The starting design is a 122-residue nanobody that sits against a bacterial Mut7-C RNAse domain-containing protein, mainly through CDR2. All structures and binding changes described here are a computational model's predictions, not observations.

Target sequence: MNTKQPPTFIADCHLGKLAKYLRIMGFDTLYFSSIDDNDLIALARAESRTILTRDRALHERKESPSFYLQPISNLAQLQALQNHFHLKKYQLTSRCLICNITLKKIEKAEIEDKLPPKVKYYFSEFETCPKCHRIYWHGDHYKRMMSIIHAI

Starting nanobody, numbered sequentially rather than by an antibody scheme: EVQLQASGGGLVQAGGSLRLSCAASGSNFGVESWAWYRQSPGKERELVAKSIRTITNYADSVKGRFTISNDAAKNTVDLQMNSLKPEDTAVYYCNAEVSSADNPFYVSKEVWGQGTQVTVSS

Here is the predicted structure of the unmutated complex.
């Protein structure tokens, strides 16, 4: 194998935006708005995931496979993760922001009838989630998130 | 909008079995975790069983008797209840954490089903 397996994550509660950034970069990242700490640690160990948390007590628990995030801003959080995990060395296909499943390319012609008129007129490259069938394109929201990712 | 529909309750004699089922419906959602809660008269709602991906947890009072399982293709969760006791009598509620794209700043939220009565006679 020519490449190391990419890291996988569980984002602690309140890190939902960070989870979305990581999914856009293609990293398998779970997120729960509510989960008991024992369940969180058990799940992370069972699936060999790193817990991303701003909770020092959770981080300091015995056998907690976690990475502590002091910064509040998404840019600074992503910079800390880049410094430790070297995220940019991986070239991954983006994941569905809802289902956390790797997106696949879809031809415009297959979904043209489902697109808003402006999107159909201005965009030609689309991806879809194979589970929930949500359609993604590189609109303004995507560009804003990518500007932060590019800055790290 | 995601809705949960629970079914399968009823009256059963002590030592008997019941299987509860809960289905999630709606558009543009994924289920992150499932749980069953119960509430006996005069008591607070308590967790019975939880299923989160590869892990399951049970209340001590039901371990070895109850089994939670889910079907990701059908978006359903079941609770198999064996060796039922009168103290298992309660209204049972299914619960799910679901993901939605309706709010770009919101990744998941909790949804509750309507209760289903389980009555265990001695």
């Amino acid at each position: 194998m020519n490449t190391k397996q990419p890291p996988t994550f569980i984002a602690d509660c309140h890190l939902g935006k960070l989870a979305k950034y990581l999914r856009i970069m293609g990293f398998d990242t779970l997120y729960f708005s509510s989960i008991d700490d024992n369940d969180l640690i058990a799940l992370a160990r069972a699936e060999s995931r790193t817990i991303l948390t701003r909770d020092r007590a959770l981080h300091e628990r015995k056998e907690s496979p976690s990475f502590y995030l002091q910064p509040i801003s998404n840019l600074a959080q992503l910079q800390a993760l880049q410094n430790h995990f070297h995220l940019k060395k991986y070239q991954l296909t983006s994941r569905c922001l809802i289902c956390n499943i790797t997106l696949k390319k879809i031809e415009k012609a297959e979904i043209e009838d489902k697109l808003p008129p402006k999107v159909k007129y201005y965009f030609s490259e689309f991806e879809t989630c194979p589970k929930c069938h949500r359609i993604y394109w590189h609109g303004d929201h995507y560009k804003r998130m990518m500007s932060i990712i590019h800055a790290i | 909008e995601v809705q949960l529909q629970a079914s399968g309750g009823g009256l059963v004699q002590a030592g008997g079995s019941l299987r509860l089922s809960c289905a999630a419906s709606g558009s543009n959602f994924g289920v992150e975790s499932w749980a069953w809660y119960r509430q006996s008269p005069g008591k607070e709602r308590e967790l019975v069983a939880k299923s989160i991906r590869t892990i399951t947890n049970y209340a001590d009072s039901v371990k070895g008797r109850f089994t939670i399982s889910n079907d990701a293709a059908k978006n359903t969760v079941d609770l198999q209840m064996n060796s039922l006791k009168p103290e298992d009598t309660a209204v049972y509620y299914c619960n799910a954490e679901v993901s939605s794209a309706d709010n770009p700043f919101y990744v998941s939220k909790e949804v509750w089903g309507q209760g289903t009565q389980v009555t265990v006679s001695s």

In CDR2, binder I52, R53, T54 and I55 lie across target L30, F32, D39, A42, L43 and E47, while binder K50 and N57 make polar contacts with target D39. CDR1 rests E32 on target F32, and CDR3 reaches target K17, K20 and S33. Each candidate is made from, and compared with, the best design so far, called the incumbent.

The first candidate carries R53Y. Binder R53 lies against target L30 and L43 and forms a salt bridge with E47, despite the target's positive R49 nearby. The candidate is expected to be a weaker binder and is set aside. It has no reliable pose, but tyrosine presumably cannot replace the charge pairing.

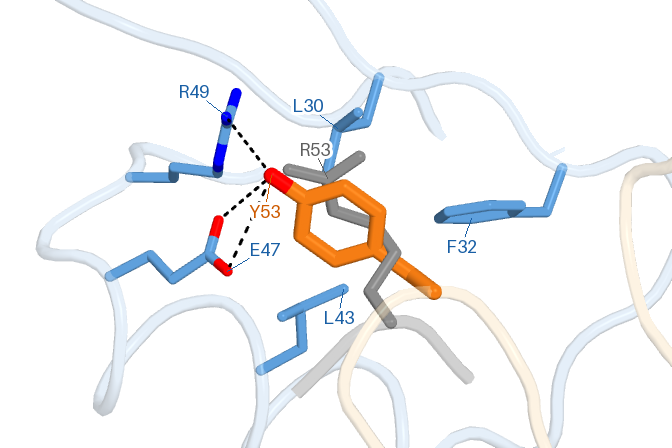
R53Y near target L30, L43 and E47, with the old side chain gray, the new one orange and target residues blue. These views use one predicted model apiece and draw its polar contacts as dashes; the text follows the consensus of the predictions, so the two can differ.

G30D replaces a CDR1 glycine that has no consistent contact with the target. A stronger binder is expected, and it becomes the incumbent. The aspartate forms a salt bridge with target K131, which likely supplies an anchor apart from the CDR2 patch.

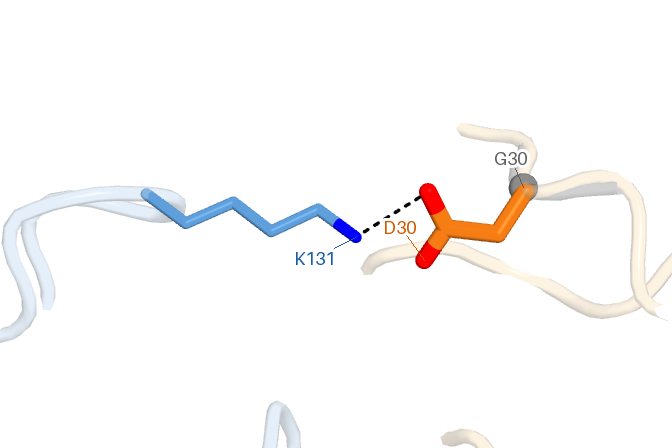
G30D with target K131, the old binder overlaid on the new pose.

R53K keeps the positive charge where the binder's arginine meets target L30, L43 and E47. This candidate is expected to be a much weaker binder and is dropped. It cannot be placed with confidence. Charge alone seems insufficient, perhaps because lysine lacks the reach and the broad hydrogen-bonding edge of arginine's guanidinium group.

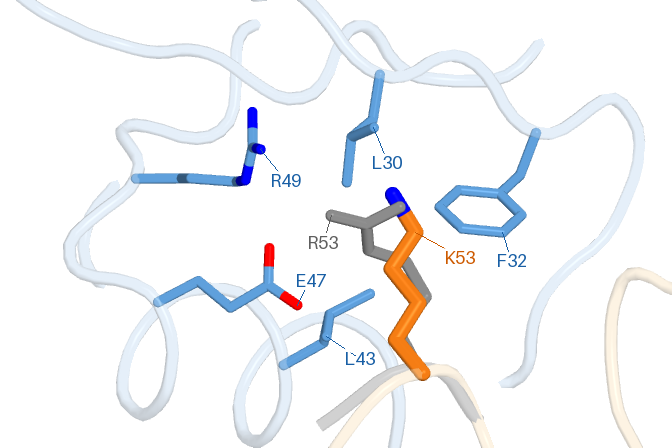
R53K overlaid on the earlier pose, near target L30, L43 and E47.

T54V changes a CDR2 threonine that both touches and hydrogen-bonds to target E47. The result is expected to be a stronger binder, so valine is carried forward. It still rests against E47, without the hydrogen bond. Valine has nearly the same shape as threonine, which suggests that the hydroxyl was not repaying the cost of shedding its water.

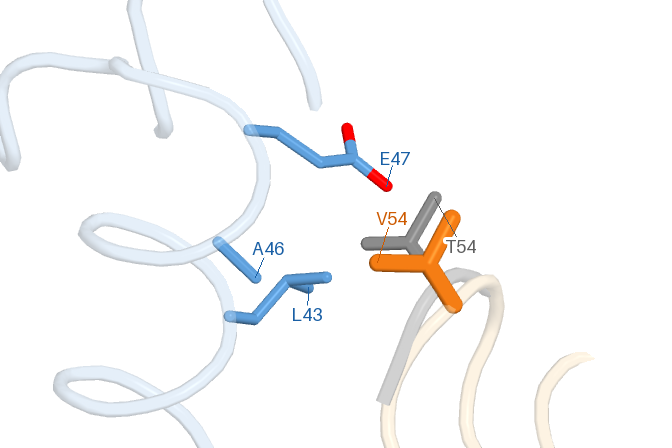
T54V beside target L43, A46 and E47.

The next candidate combines V54K with F105W and Y106T in CDR3. In the incumbent, V54 contacts target E47, F105 lies against target G16, K20 and Y31, and Y106 grazes target S33. The combination is expected to be a far weaker binder and is not kept. No dependable pose emerges. Reshaping two adjacent aromatic residues may disturb CDR3, but no single substitution can be blamed.

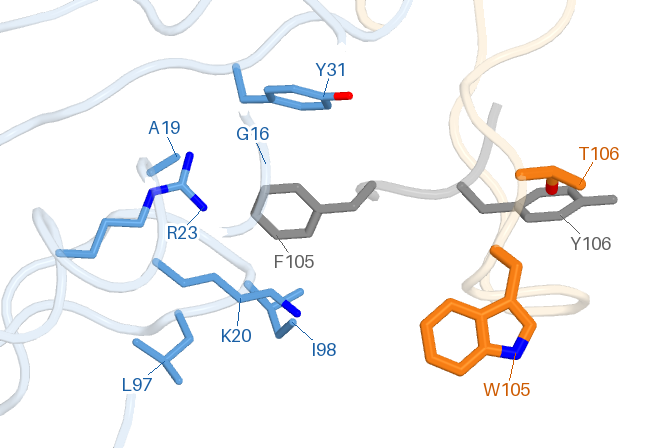
F105W and Y106T overlaid on the earlier pose, near target G16, K20 and Y31.

A101Y enlarges a CDR3 alanine that only brushes target I98 and R134. The expectation is a much weaker binder, and alanine stays. The pose is uncertain, though one possibility is that the rigid ring fits poorly beside this part of the target.

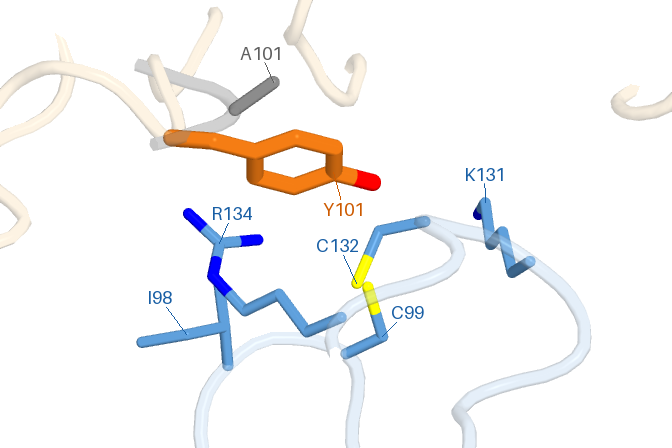
A101Y near target I98, C99 and R134.

E32Q removes the charge from a CDR1 residue that now only skims target F32. This candidate is expected to be a stronger binder and takes over as incumbent. Binder Q32 packs against F32 and hydrogen-bonds to the backbone of target Y31, plausibly because an amide can donate a hydrogen bond where a carboxylate cannot. The pose also shifts. Binder D30 settles on target I98 and C99, and framework A72 gains a backbone hydrogen bond to target K131, while binder V54 leaves target E47 and binder D102 loses its bonds to target R134.

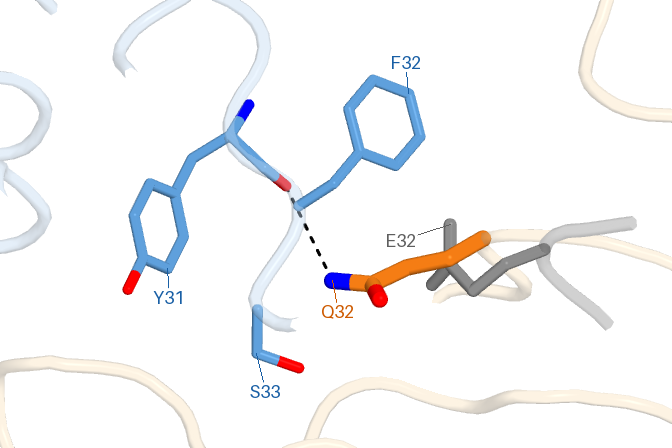
E32Q with target Y31, F32 and S33.

A101H alters the binder's alanine, which in this pose sits against target I98. A weaker binder is expected, so the incumbent stands. Histidine makes only glancing contact with target I98, C99 and C132. The pose moves, and although some contacts form, including a salt bridge from binder D102 to target R134, binder D30 and Q32 lose their packing. That loss in CDR1 may outweigh the gains.

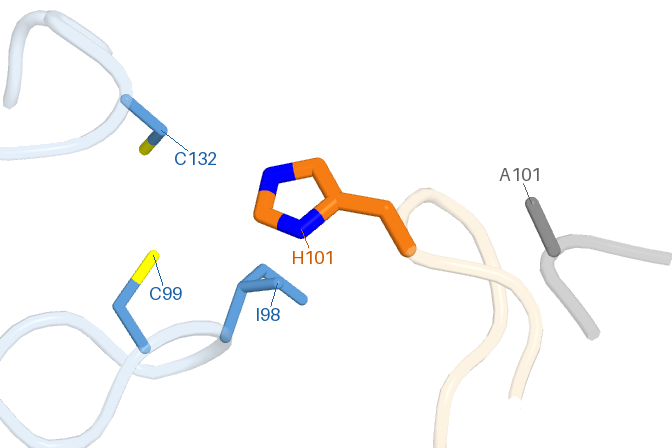
A101H with target I98, C99 and C132, the old binder overlaid on the new pose.

R53Y is then tried in the current incumbent, whose arginine still contacts target L30 and L43 and pairs with E47. Here it is expected to be a much weaker binder and is discarded. Again no pose is trustworthy, and the intervening substitutions apparently do not make the arginine dispensable.

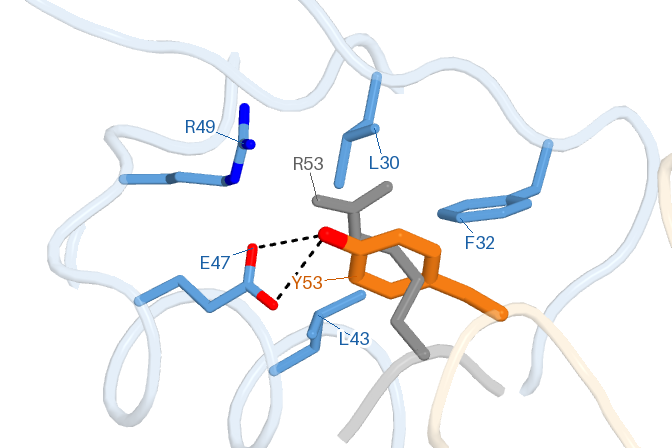
R53Y among target L30, L43, E47 and R49.

A101R puts a long, positive side chain in place of the alanine resting on target I98. The candidate is expected to be a weaker binder and is not adopted. Arginine keeps the I98 contact but comes close to the like charge of target K131. In the shifted pose, binder V54, P104 and F105 gain packing, but binder D30 loses its own and A72 loses its bond to target K131. Repulsion may contribute to this displacement.

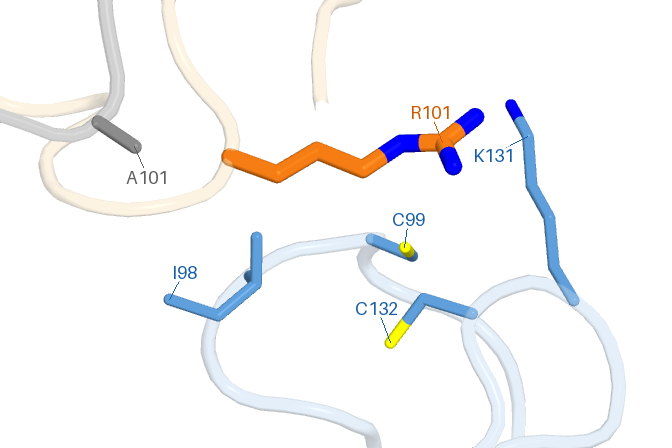
A101R with target I98 and K131, the old binder overlaid on the new pose.

D30G restores the original glycine, removing an aspartate that lies on target I98 and C99 and pairs with K131. The reversion is expected to be a weaker binder, so aspartate remains. Glycine scarcely reaches I98, supporting the inference that the side chain itself is useful.

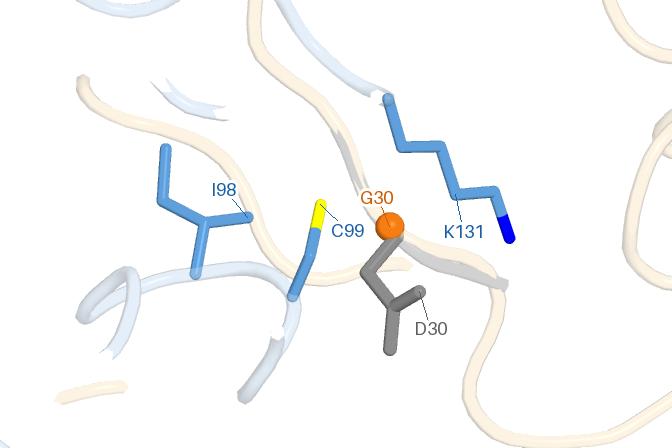
D30G beside target I98, C99 and K131.

R53E reverses the charge of the arginine that spans target L30 and L43 and bridges to E47. A far weaker binder is expected, and the incumbent is unchanged. The candidate has no convincing pose, but glutamate would probably repel target E47, and any attraction to target R49 appears not to compensate.

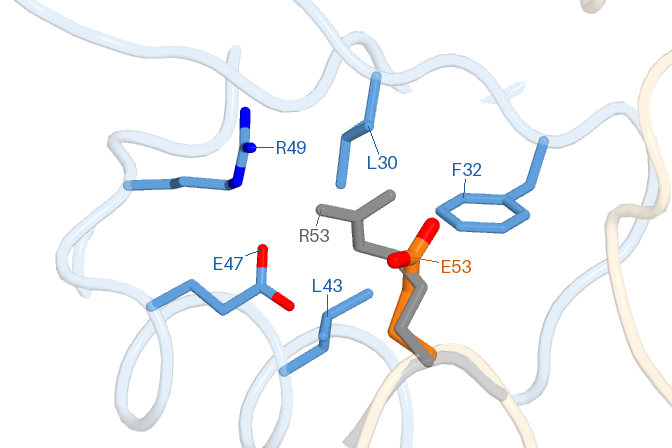
R53E overlaid on the earlier pose, near target L43, E47 and R49.

S99Q lengthens a CDR3 serine in faint contact with target I98. This one is expected to be a stronger binder and becomes the incumbent. Glutamine lightly touches target Y31, F32, S33 and I98, while binder A101 no longer packs against I98. These marginal contacts do not clearly explain the gain.

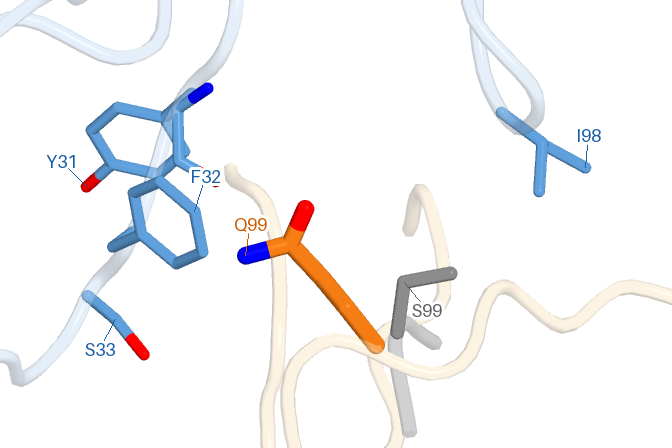
S99Q with target Y31, F32, S33 and I98.

N28F, A101L and S108D are made together. Beforehand, N28 in CDR1 grazes target I98 and R134, binder A101 grazes target L97 and I98, and S108 in CDR3 hydrogen-bonds to target S33. The candidate is expected to be a much weaker binder and is set aside. None of the new residues holds a steady contact. The pose shifts, adding packing by binder F29, I55 and P104, but separating binder D30 from target I98 and breaking the hydrogen bonds from framework A72 and N75 to target K131. Those losses may account for the decline.

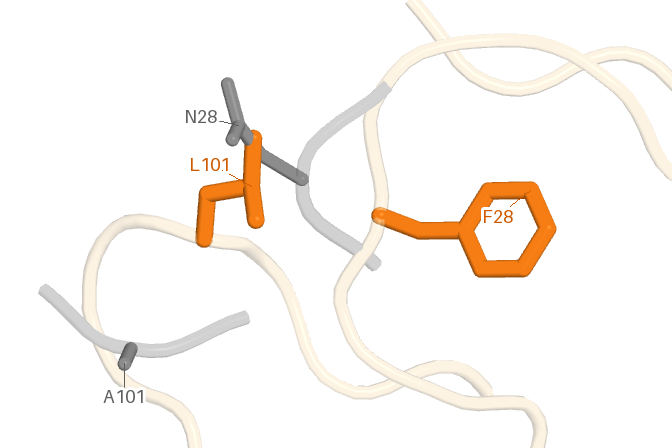
N28F and A101L, the old binder overlaid on the new pose.

Another candidate joins A101L and S108D with P104G. The alanine brushes target L97 and I98, the serine bonds to target S33, and the CDR3 proline makes a backbone hydrogen bond to target K20. This combination is expected to be a stronger binder, and all three substitutions are kept. Binder L101 packs against target L97, and binder G104 and D108 preserve the hydrogen bonds, although binder K50 loses its salt bridge to target D39. Glycine may give the loop the freedom to seat leucine. The contrast with the preceding candidate points to harm from N28F, help from P104G, or both, but neither is isolated.

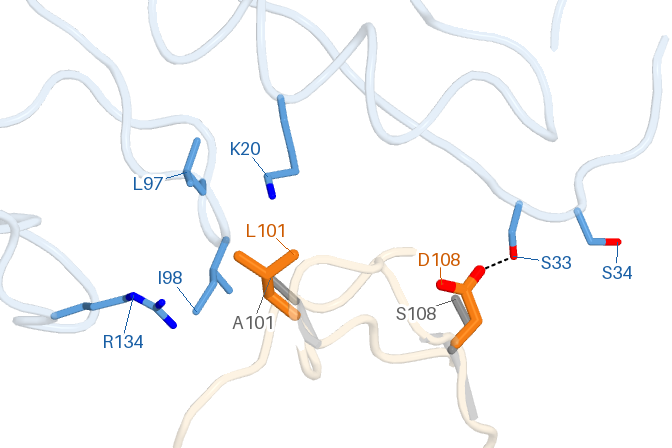
A101L and S108D near target S33, L97 and I98.

This incumbent is the best design overall. It carries G30D, E32Q, T54V, S99Q, A101L, P104G and S108D, has a confidently modelled interface, and is expected to be a much stronger binder than the starting design.

Final sequence: EVQLQASGGGLVQAGGSLRLSCAASGSNFDVQSWAWYRQSPGKERELVAKSIRVITNYADSVKGRFTISNDAAKNTVDLQMNSLKPEDTAVYYCNAEVQSLDNGFYVDKEVWGQGTQVTVSS

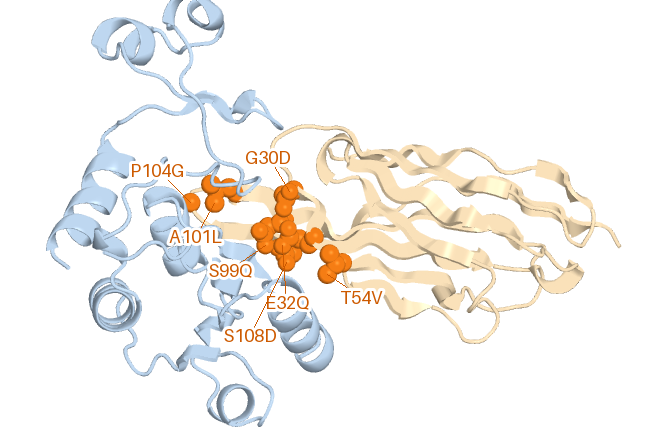
The final complex, with the target pale blue, the binder pale orange and side chains that differ from the start as orange spheres.

Against this target, the predictions favor arginine at binder position 53, lying across target L30 and L43 and pairing with E47. Around it, isoleucines at 52 and 55 cover the largely hydrophobic patch of target F32, I35, A42 and L43, and valine is preferred to threonine at 54. In CDR1, they favor a neutral amide at 32, against target F32, and aspartate at 30. That aspartate ends up packed on target I98 and C99 without its earlier salt bridge, while framework A72 and N75 hydrogen-bond to target K131.

In the favored CDR3, Q99 bonds to the backbone of target Y31, and L101, G104 and D108, supported only as a set, meet target L97, K20 and S33 respectively. Binder Y106, never changed alone, lies against target G16, K20, Y31 and L97 and hydrogen-bonds to R23 and the L97 backbone. The predictions argue against tyrosine, lysine or glutamate at binder position 53, against tyrosine, histidine or arginine at 101, and against changes that pull binder D30 away from target I98.